# Designing a nanobody against a bacterial TIM barrel protein

The target is a bacterial xylose isomerase-like TIM barrel domain-containing protein.

Target sequence: MIMSQIPVGLQMYTVRDVCEKDFVGALKQVAEIGYQGVELAGTYNLPADELRDILADLNLQCAGSHVGYNDLEQTIGYHLALGCPRFGSSSMSPEGLPKDADSMAAAVAYMNQVGQTCAEQGIQIYFHNHAGEFAQIDGEYILDSLYQQTDPQLVLAQIDVFWVQYAGVDPAAYLRKYPNRSPLVHIKDMTPDRDFTEVGNGVLDWDDIFAATTEVNAGWYIIEQDQCHRPSIESAEISFNFFRSRGMA

Its binding site spans helices and loops, with aromatic side chains lying beside charged ones. The binder is a 120-residue nanobody, numbered sequentially rather than by an antibody scheme.

Starting nanobody: QVQLVESGGGLVQAGGSLRLSCAASGSFSPDDLMGWYRQAPGKQREVVATSILNIPAQYADSVKGRFTISRDNDKNTVDLQMNNLKPEDTADYYCRAQIVRRRGGIDSYWGQGTQVTVSS

Modelled complex:
Amino acid sequence: MIMSQIPVGLQMYTVRDVCEKDFVGALKQVAEIGYQGVELAGTYNLPADELRDILADLNLQCAGSHVGYNDLEQTIGYHLALGCPRFGSSSMSPEGLPKDADSMAAAVAYMNQVGQTCAEQGIQIYFHNHAGEFAQIDGEYILDSLYQQTDPQLVLAQIDVFWVQYAGVDPAAYLRKYPNRSPLVHIKDMTPDRDFTEVGNGVLDWDDIFAATTEVNAGWYIIEQDQCHRPSIESAEISFNFFRSRGMA
Amino acid sequence: QVQLVESGGGLVQAGGSLRLSCAASGSFSPDDLMGWYRQAPGKQREVVATSILNIPAQYADSVKGRFTISRDNDKNTVDLQMNNLKPEDTADYYCRAQIVRRRGGIDSYWGQGTQVTVSS
């Protein structure tokens, strides 16, 4: 039996300083490092067909895109033309993070409806967490309520291992709670001071996390570093090389 | 701009107690972290205890059961109650605020530190 290797992509927010100056140039550098795909953080005013053609020329897949849902039909149309099969948000409600049972139920209904609308046109949605989703309502994590109460075919997961660790929860254990639901996993590392660093340079338990992502059939490793303490392209390369050095890229 | 002012450090005998307090200025959100860190002479700075609003507090293994972090949202303070102090707890103690940006990223602010010395 030949097992497929989970592909490695970059959340372009990591290199936003370069993107702001020359987005196409940033994509070229990301491809040159060896990344197999990207998760978008904005499209920098490129028409969808132009961005599609650029990504194809660079042999980069669009694994996902971080978006807002204020103009959902326009967003769906753009991503269909781009050839990006999924997008996601860190907000589960227009009113922000749920505070009580009623707002939690409203968030679940909202996310199911967005997921249904997108699924009807062949787009998957996913939710990506920060630490705040580990606050509890009626003894349950907000994030657990979201994933357990939404339809798993309509609302998918992008578990961010840094923010899970930041909230004091074991990332590998948390990944294992939701098998076959993680088309993307955010791969971020943490210093002993609970700050950002390149993947492999921090304190996260990558052996256990990678075992968990395999067990749950994760679709993509999406590297991200919210703040870089060196030139951002160098941080992206260091993180990619951690995967390369382990035979995972 | 966030400012952090610690108080409560000093000299204490082993087995004794101290309460550190940190007063913060500025606005915080549910994702923002307030915490206590420490640095012993010649050692790396380490996390001692952290508090994120509405999330159970987190503690270093070496202080679990002895230290308690508490946060007063009305006064915008974070305190560290340190009981059953040991000579190994001797360090400079720093208050830290980590403000999570809306699009990710963390702005980190540190207090000036307060020294705790635990004599045997």

All structures and changes in binding here are predicted, not measured. Each round is compared with the baseline, the best design so far.

## Round 1: Ile52Thr and Ile106Val

Our model suggests that this pair greatly hinders recognition of the target. In the baseline, Ile52 in CDR2 rests against target Tyr166, while Ile106 in CDR3 nestles among target Phe162, Trp163, Tyr166 and Phe196. The variant cannot be placed reliably, but both substitutions remove nonpolar surface, which probably loosens this packing.

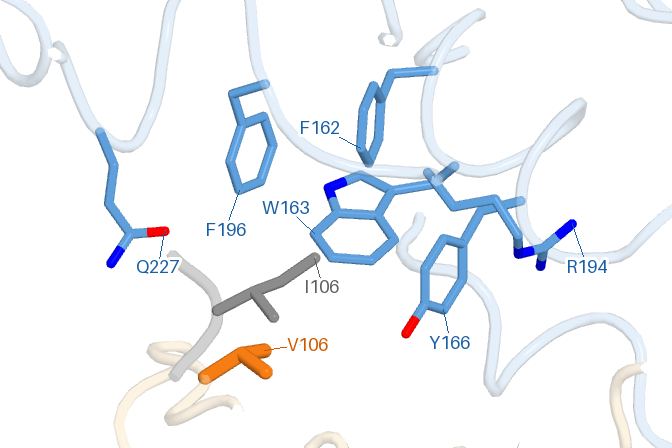
Ile106Val overlaid on the baseline pose near target Trp163, Tyr166 and Phe196, with the old side chain gray, the new one orange and target residues blue. Only one of the repeated predictions is pictured each time, with dashes for its possible hydrogen bonds; the text counts only contacts that most of the models share.

## Round 2: Gln98Glu and Arg103Trp

Given these CDR3 substitutions, the variant is expected to fall far short of the baseline in binding. Gln98 normally hydrogen-bonds to the backbone of target Arg194, and Arg103 lies against target Tyr13. No dependable pose emerges. Glutamate may be repelled by target Asp193 and Asp195, or tryptophan may fit poorly.

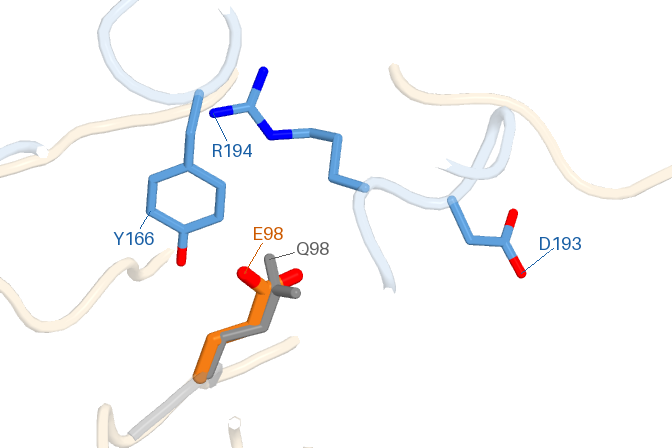
Gln98Glu overlaid on the baseline pose beside target Tyr166, Asp193 and Arg194.

## Round 3: Leu33Phe and Gly104Ala

The predicted effect of this pair on binding is a reduction. Leu33 in CDR1 contacts target Tyr166, whereas Gly104 in CDR3 only grazes target Tyr13 and Asp226. The variant's placement is uncertain; a larger ring could crowd the tyrosine, or alanine could restrict the loop.

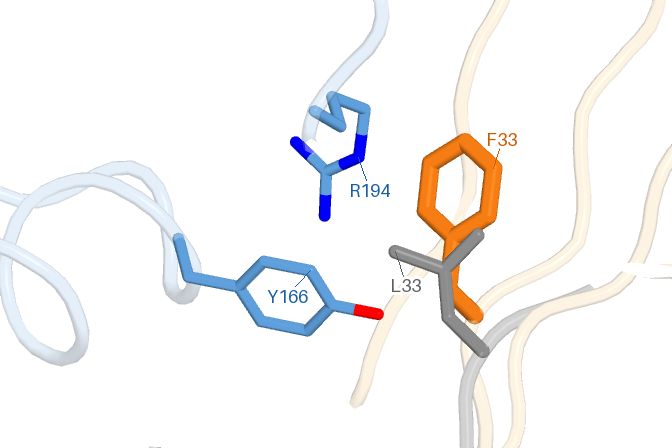
Leu33Phe with target Tyr166 and Arg194.

## Round 4: Thr50Asn and Asp107Asn

Modelling suggests that the two asparagines hinder recognition. Thr50 in CDR2 and Asp107 in CDR3 have only marginal contact with target Arg194 and Gln227, respectively. With no reliable pose for the variant, these contacts leave the loss unexplained.

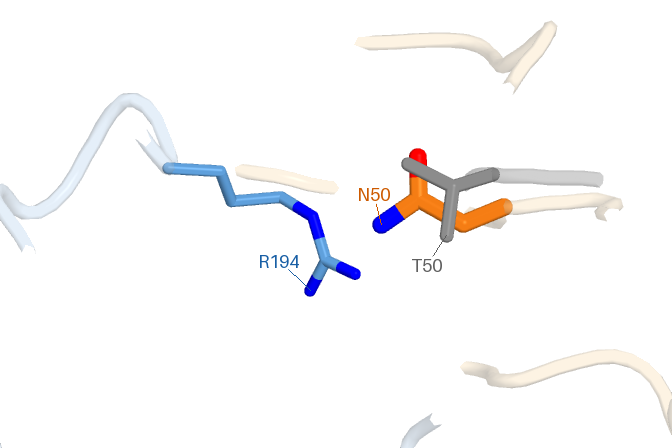
Thr50Asn beside target Arg194.

## Round 5: Ile106Leu

With Ile106Leu, the nanobody is expected to surpass the baseline in binding. Leucine loses contact with target Phe162 but keeps the packing against Trp163, Tyr166 and Phe196, along with a backbone hydrogen bond to Gln227. The two side chains are isomers, so branching farther from the backbone may suit this aromatic pocket. Leu106 is carried forward.

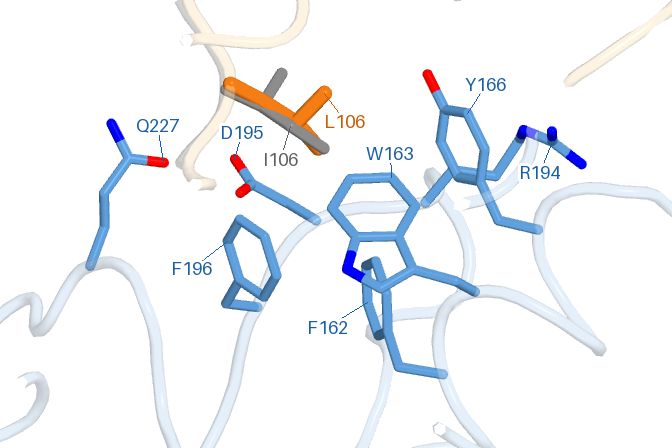
Ile106Leu among target Phe162, Trp163, Tyr166, Phe196 and Gln227.

## Round 6: Ile55Leu and Gln98Arg

Judged against the new baseline, the computed effect is a large reduction in binding. Ile55 in CDR2 sits against target Phe134 and Ala135, and Gln98 hydrogen-bonds to target Tyr166 and the Arg194 backbone. Either set of contacts could be disturbed, but the variant has no trustworthy pose to show which.

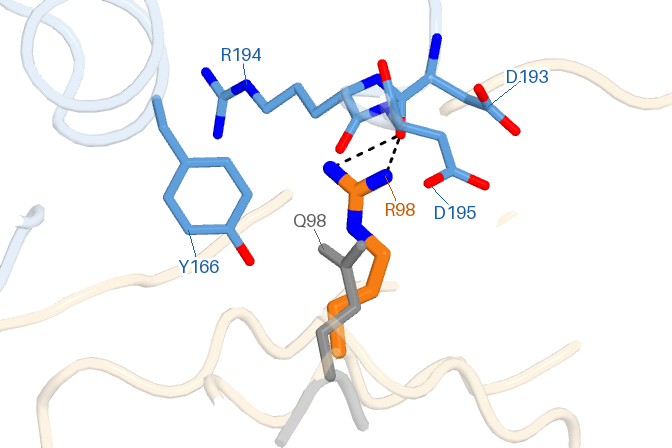
Gln98Arg near target Tyr166, Asp193, Arg194 and Asp195.

## Round 7: Arg96Ser and Leu106Tyr

Our model suggests that these substitutions severely impair recognition. Serine is probably too short to keep the hydrogen bond from Arg96 in CDR3 to the backbone of target Asp193, and tyrosine may overfill the pocket around Leu106. Both ideas are tentative, since the bound arrangement is unresolved.

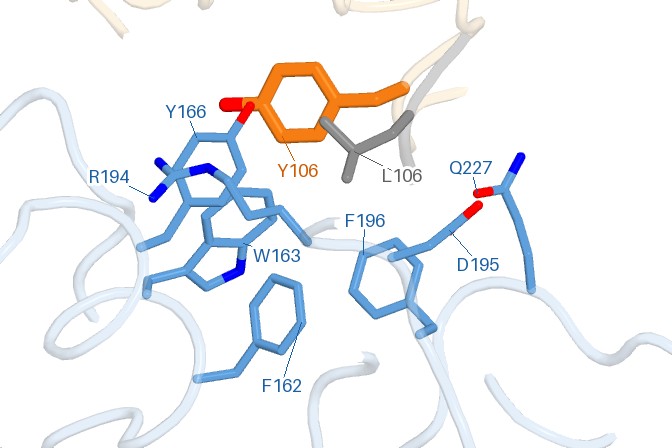
Leu106Tyr overlaid on the baseline pose among target Phe162, Trp163, Tyr166 and Phe196.

## Round 8: Val100Ile

Given Val100Ile, the variant is expected to bind less well than the baseline. Both side chains at this CDR3 position lean on target Trp163, so the contacts do not explain the decline.

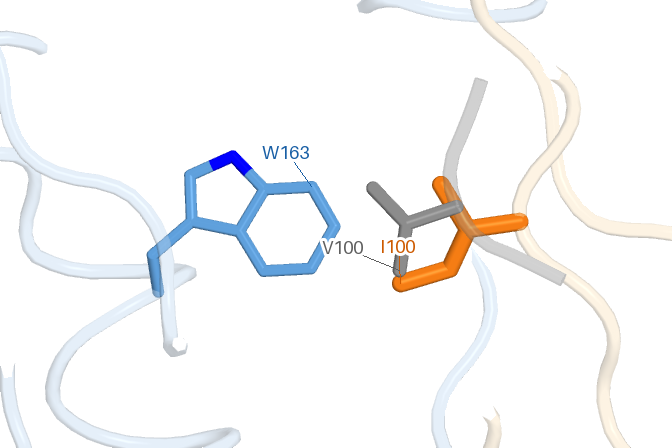
Val100Ile against target Trp163.

## Round 9: Leu33Glu and Val100Ile

The predicted effect of this pair is an improvement in binding. Glu33 retains leucine's packing against target Tyr166, adds a hydrogen bond to it and forms a salt bridge with target Arg194. Ile100 stays against target Trp163. Elsewhere, binder Thr50 now meets target Arg194, and binder Arg96 gains a salt bridge to target Asp195.

Because Val100Ile alone is unfavorable, the gain points to Glu33, presumably through its added polar bonds. Both substitutions enter the baseline.

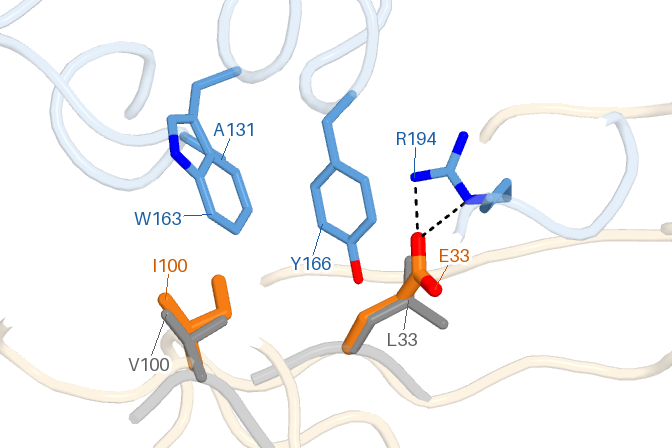
Leu33Glu and Val100Ile with target Trp163, Tyr166 and Arg194.

## Round 10: Arg101Gly and Leu106Ile

The model indicates that this combination hinders recognition. Glycine removes a positive charge in CDR3 that sits near target Arg16, and makes no steady contact itself. The pose shifts, and Ile106 reaches target Tyr13, His130 and Asp226 while leaving Tyr166.

The Glu33 salt bridge and the bond from Arg96 to the target backbone are lost, and binder Asp31 approaches the like-charged target Glu133. These costs may outweigh any relief from repulsion.

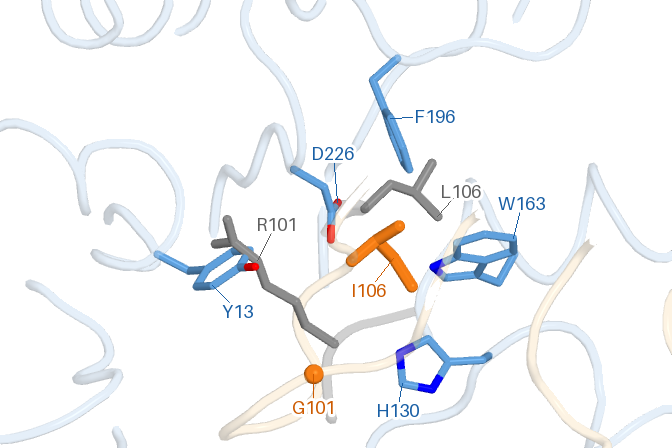
Leu106Ile and Arg101Gly, with the old binder overlaid on the new pose, near target Tyr13, His130, Trp163, Phe196 and Asp226.

## Round 11: Glu33Lys and Arg101Ile

With these substitutions, binding is expected to fall far below the baseline. No convincing pose is found. Lysine would replace the attraction to target Arg194 with repulsion, a plausible cause, although the change beside target Arg16 may also contribute.

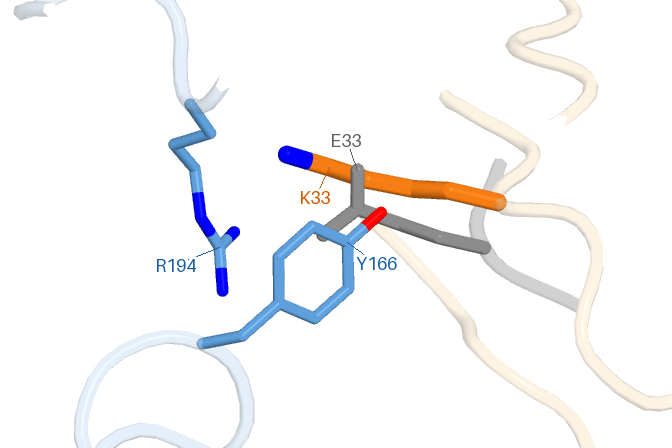
Glu33Lys beside target Tyr166 and Arg194.

## Round 12: Gln98Arg and Ile100Met

The modelled effect on binding is an improvement. Arg98 gives up glutamine's contacts with target Tyr166, keeps the bond to the Arg194 backbone and turns a hydrogen bond with Asp195 into a salt bridge. The longer, flexible Met100 touches target His130 as well as Trp163. Both are kept.

Gln98Arg also appears in the unfavorable round 6. The difference could lie in its partner substitution or in the changed baseline, where Glu33 may offset the added charge.

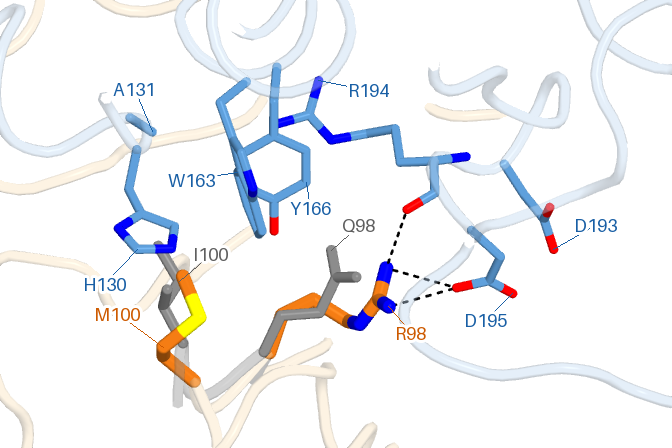
Gln98Arg and Ile100Met with target His130, Trp163, Tyr166, Arg194 and Asp195.

## Round 13: Gly105Ser

Our model suggests that Gly105Ser leaves recognition about unchanged. This CDR3 glycine only brushes the target, whereas serine hydrogen-bonds to target Tyr13 and contacts Gln227. Extra contacts need not yield a net gain, and the baseline retains glycine.

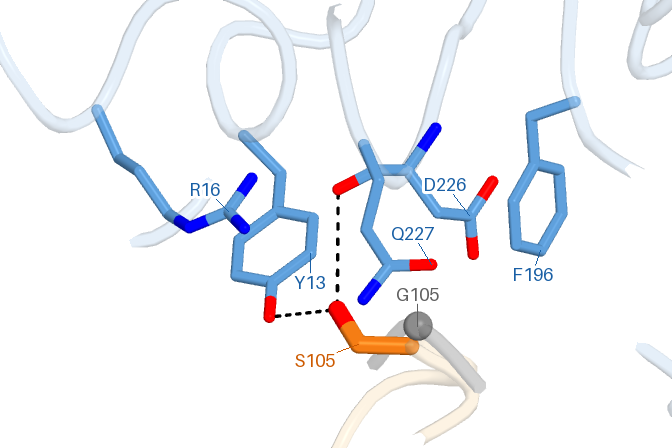
Gly105Ser near target Tyr13, Asp226 and Gln227.

## Round 14: Asp31Gln and Ile99Lys

Given this pair, the variant is expected to outperform the baseline in binding. In CDR1, Asp31 skims target Gly132, and Gln31 adds only faint contact with target Leu97 and Glu133. Position 99 in CDR3 has no persistent contact before or after. Removing negative charge near Glu133 might help, but the contacts offer no clear explanation. Both substitutions are retained.

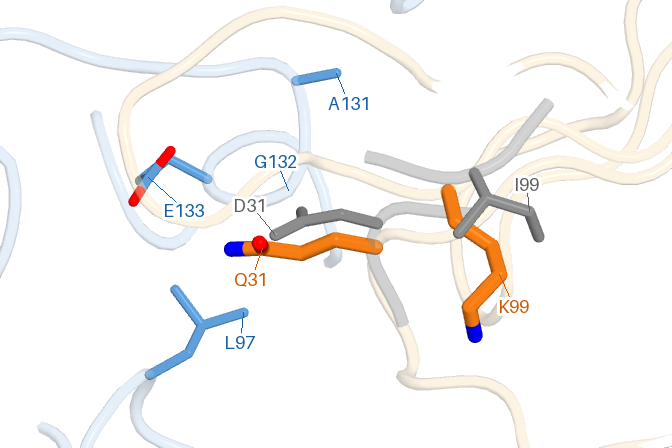
Asp31Gln and Ile99Lys with target Leu97, Ala131, Gly132 and Glu133.

## The resulting nanobody

The best design carries Asp31Gln, Leu33Glu, Gln98Arg, Ile99Lys, Val100Met and Ile106Leu. It is predicted to bind far better than the start, with a confidently modelled interface.

Final sequence: QVQLVESGGGLVQAGGSLRLSCAASGSFSPQDEMGWYRQAPGKQREVVATSILNIPAQYADSVKGRFTISRDNDKNTVDLQMNNLKPEDTADYYCRARKMRRRGGLDSYWGQGTQVTVSS

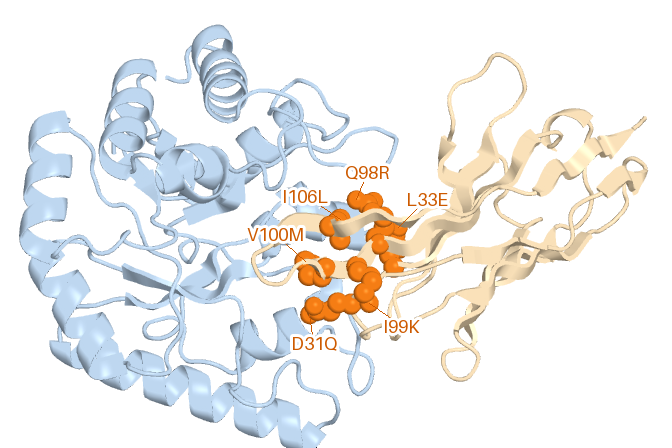
The final complex, with the target pale blue, the binder pale orange and side chains that differ from the start as orange spheres.

## What this target wants from a binder

The predictions favor medium-sized nonpolar side chains against the target's aromatic residues. Binder Leu106 sits among Trp163, Tyr166 and Phe196, and binder Met100 spans His130 and Trp163. In CDR2, Ile52 and Ile55 cover target Tyr166 and Phe134, respectively.

They also favor complementary charges along the target's Asp193 to Asp195 loop: glutamate at binder position 33 for Arg194, and arginines at 96 and 98 for Asp195 and the neighboring backbone.

The choices they disfavor include lysine or phenylalanine at 33, glutamate at 98, valine or tyrosine at 106, and small polar residues at 52 or 96. Each of these warnings comes from a paired substitution, so the individual costs remain uncertain.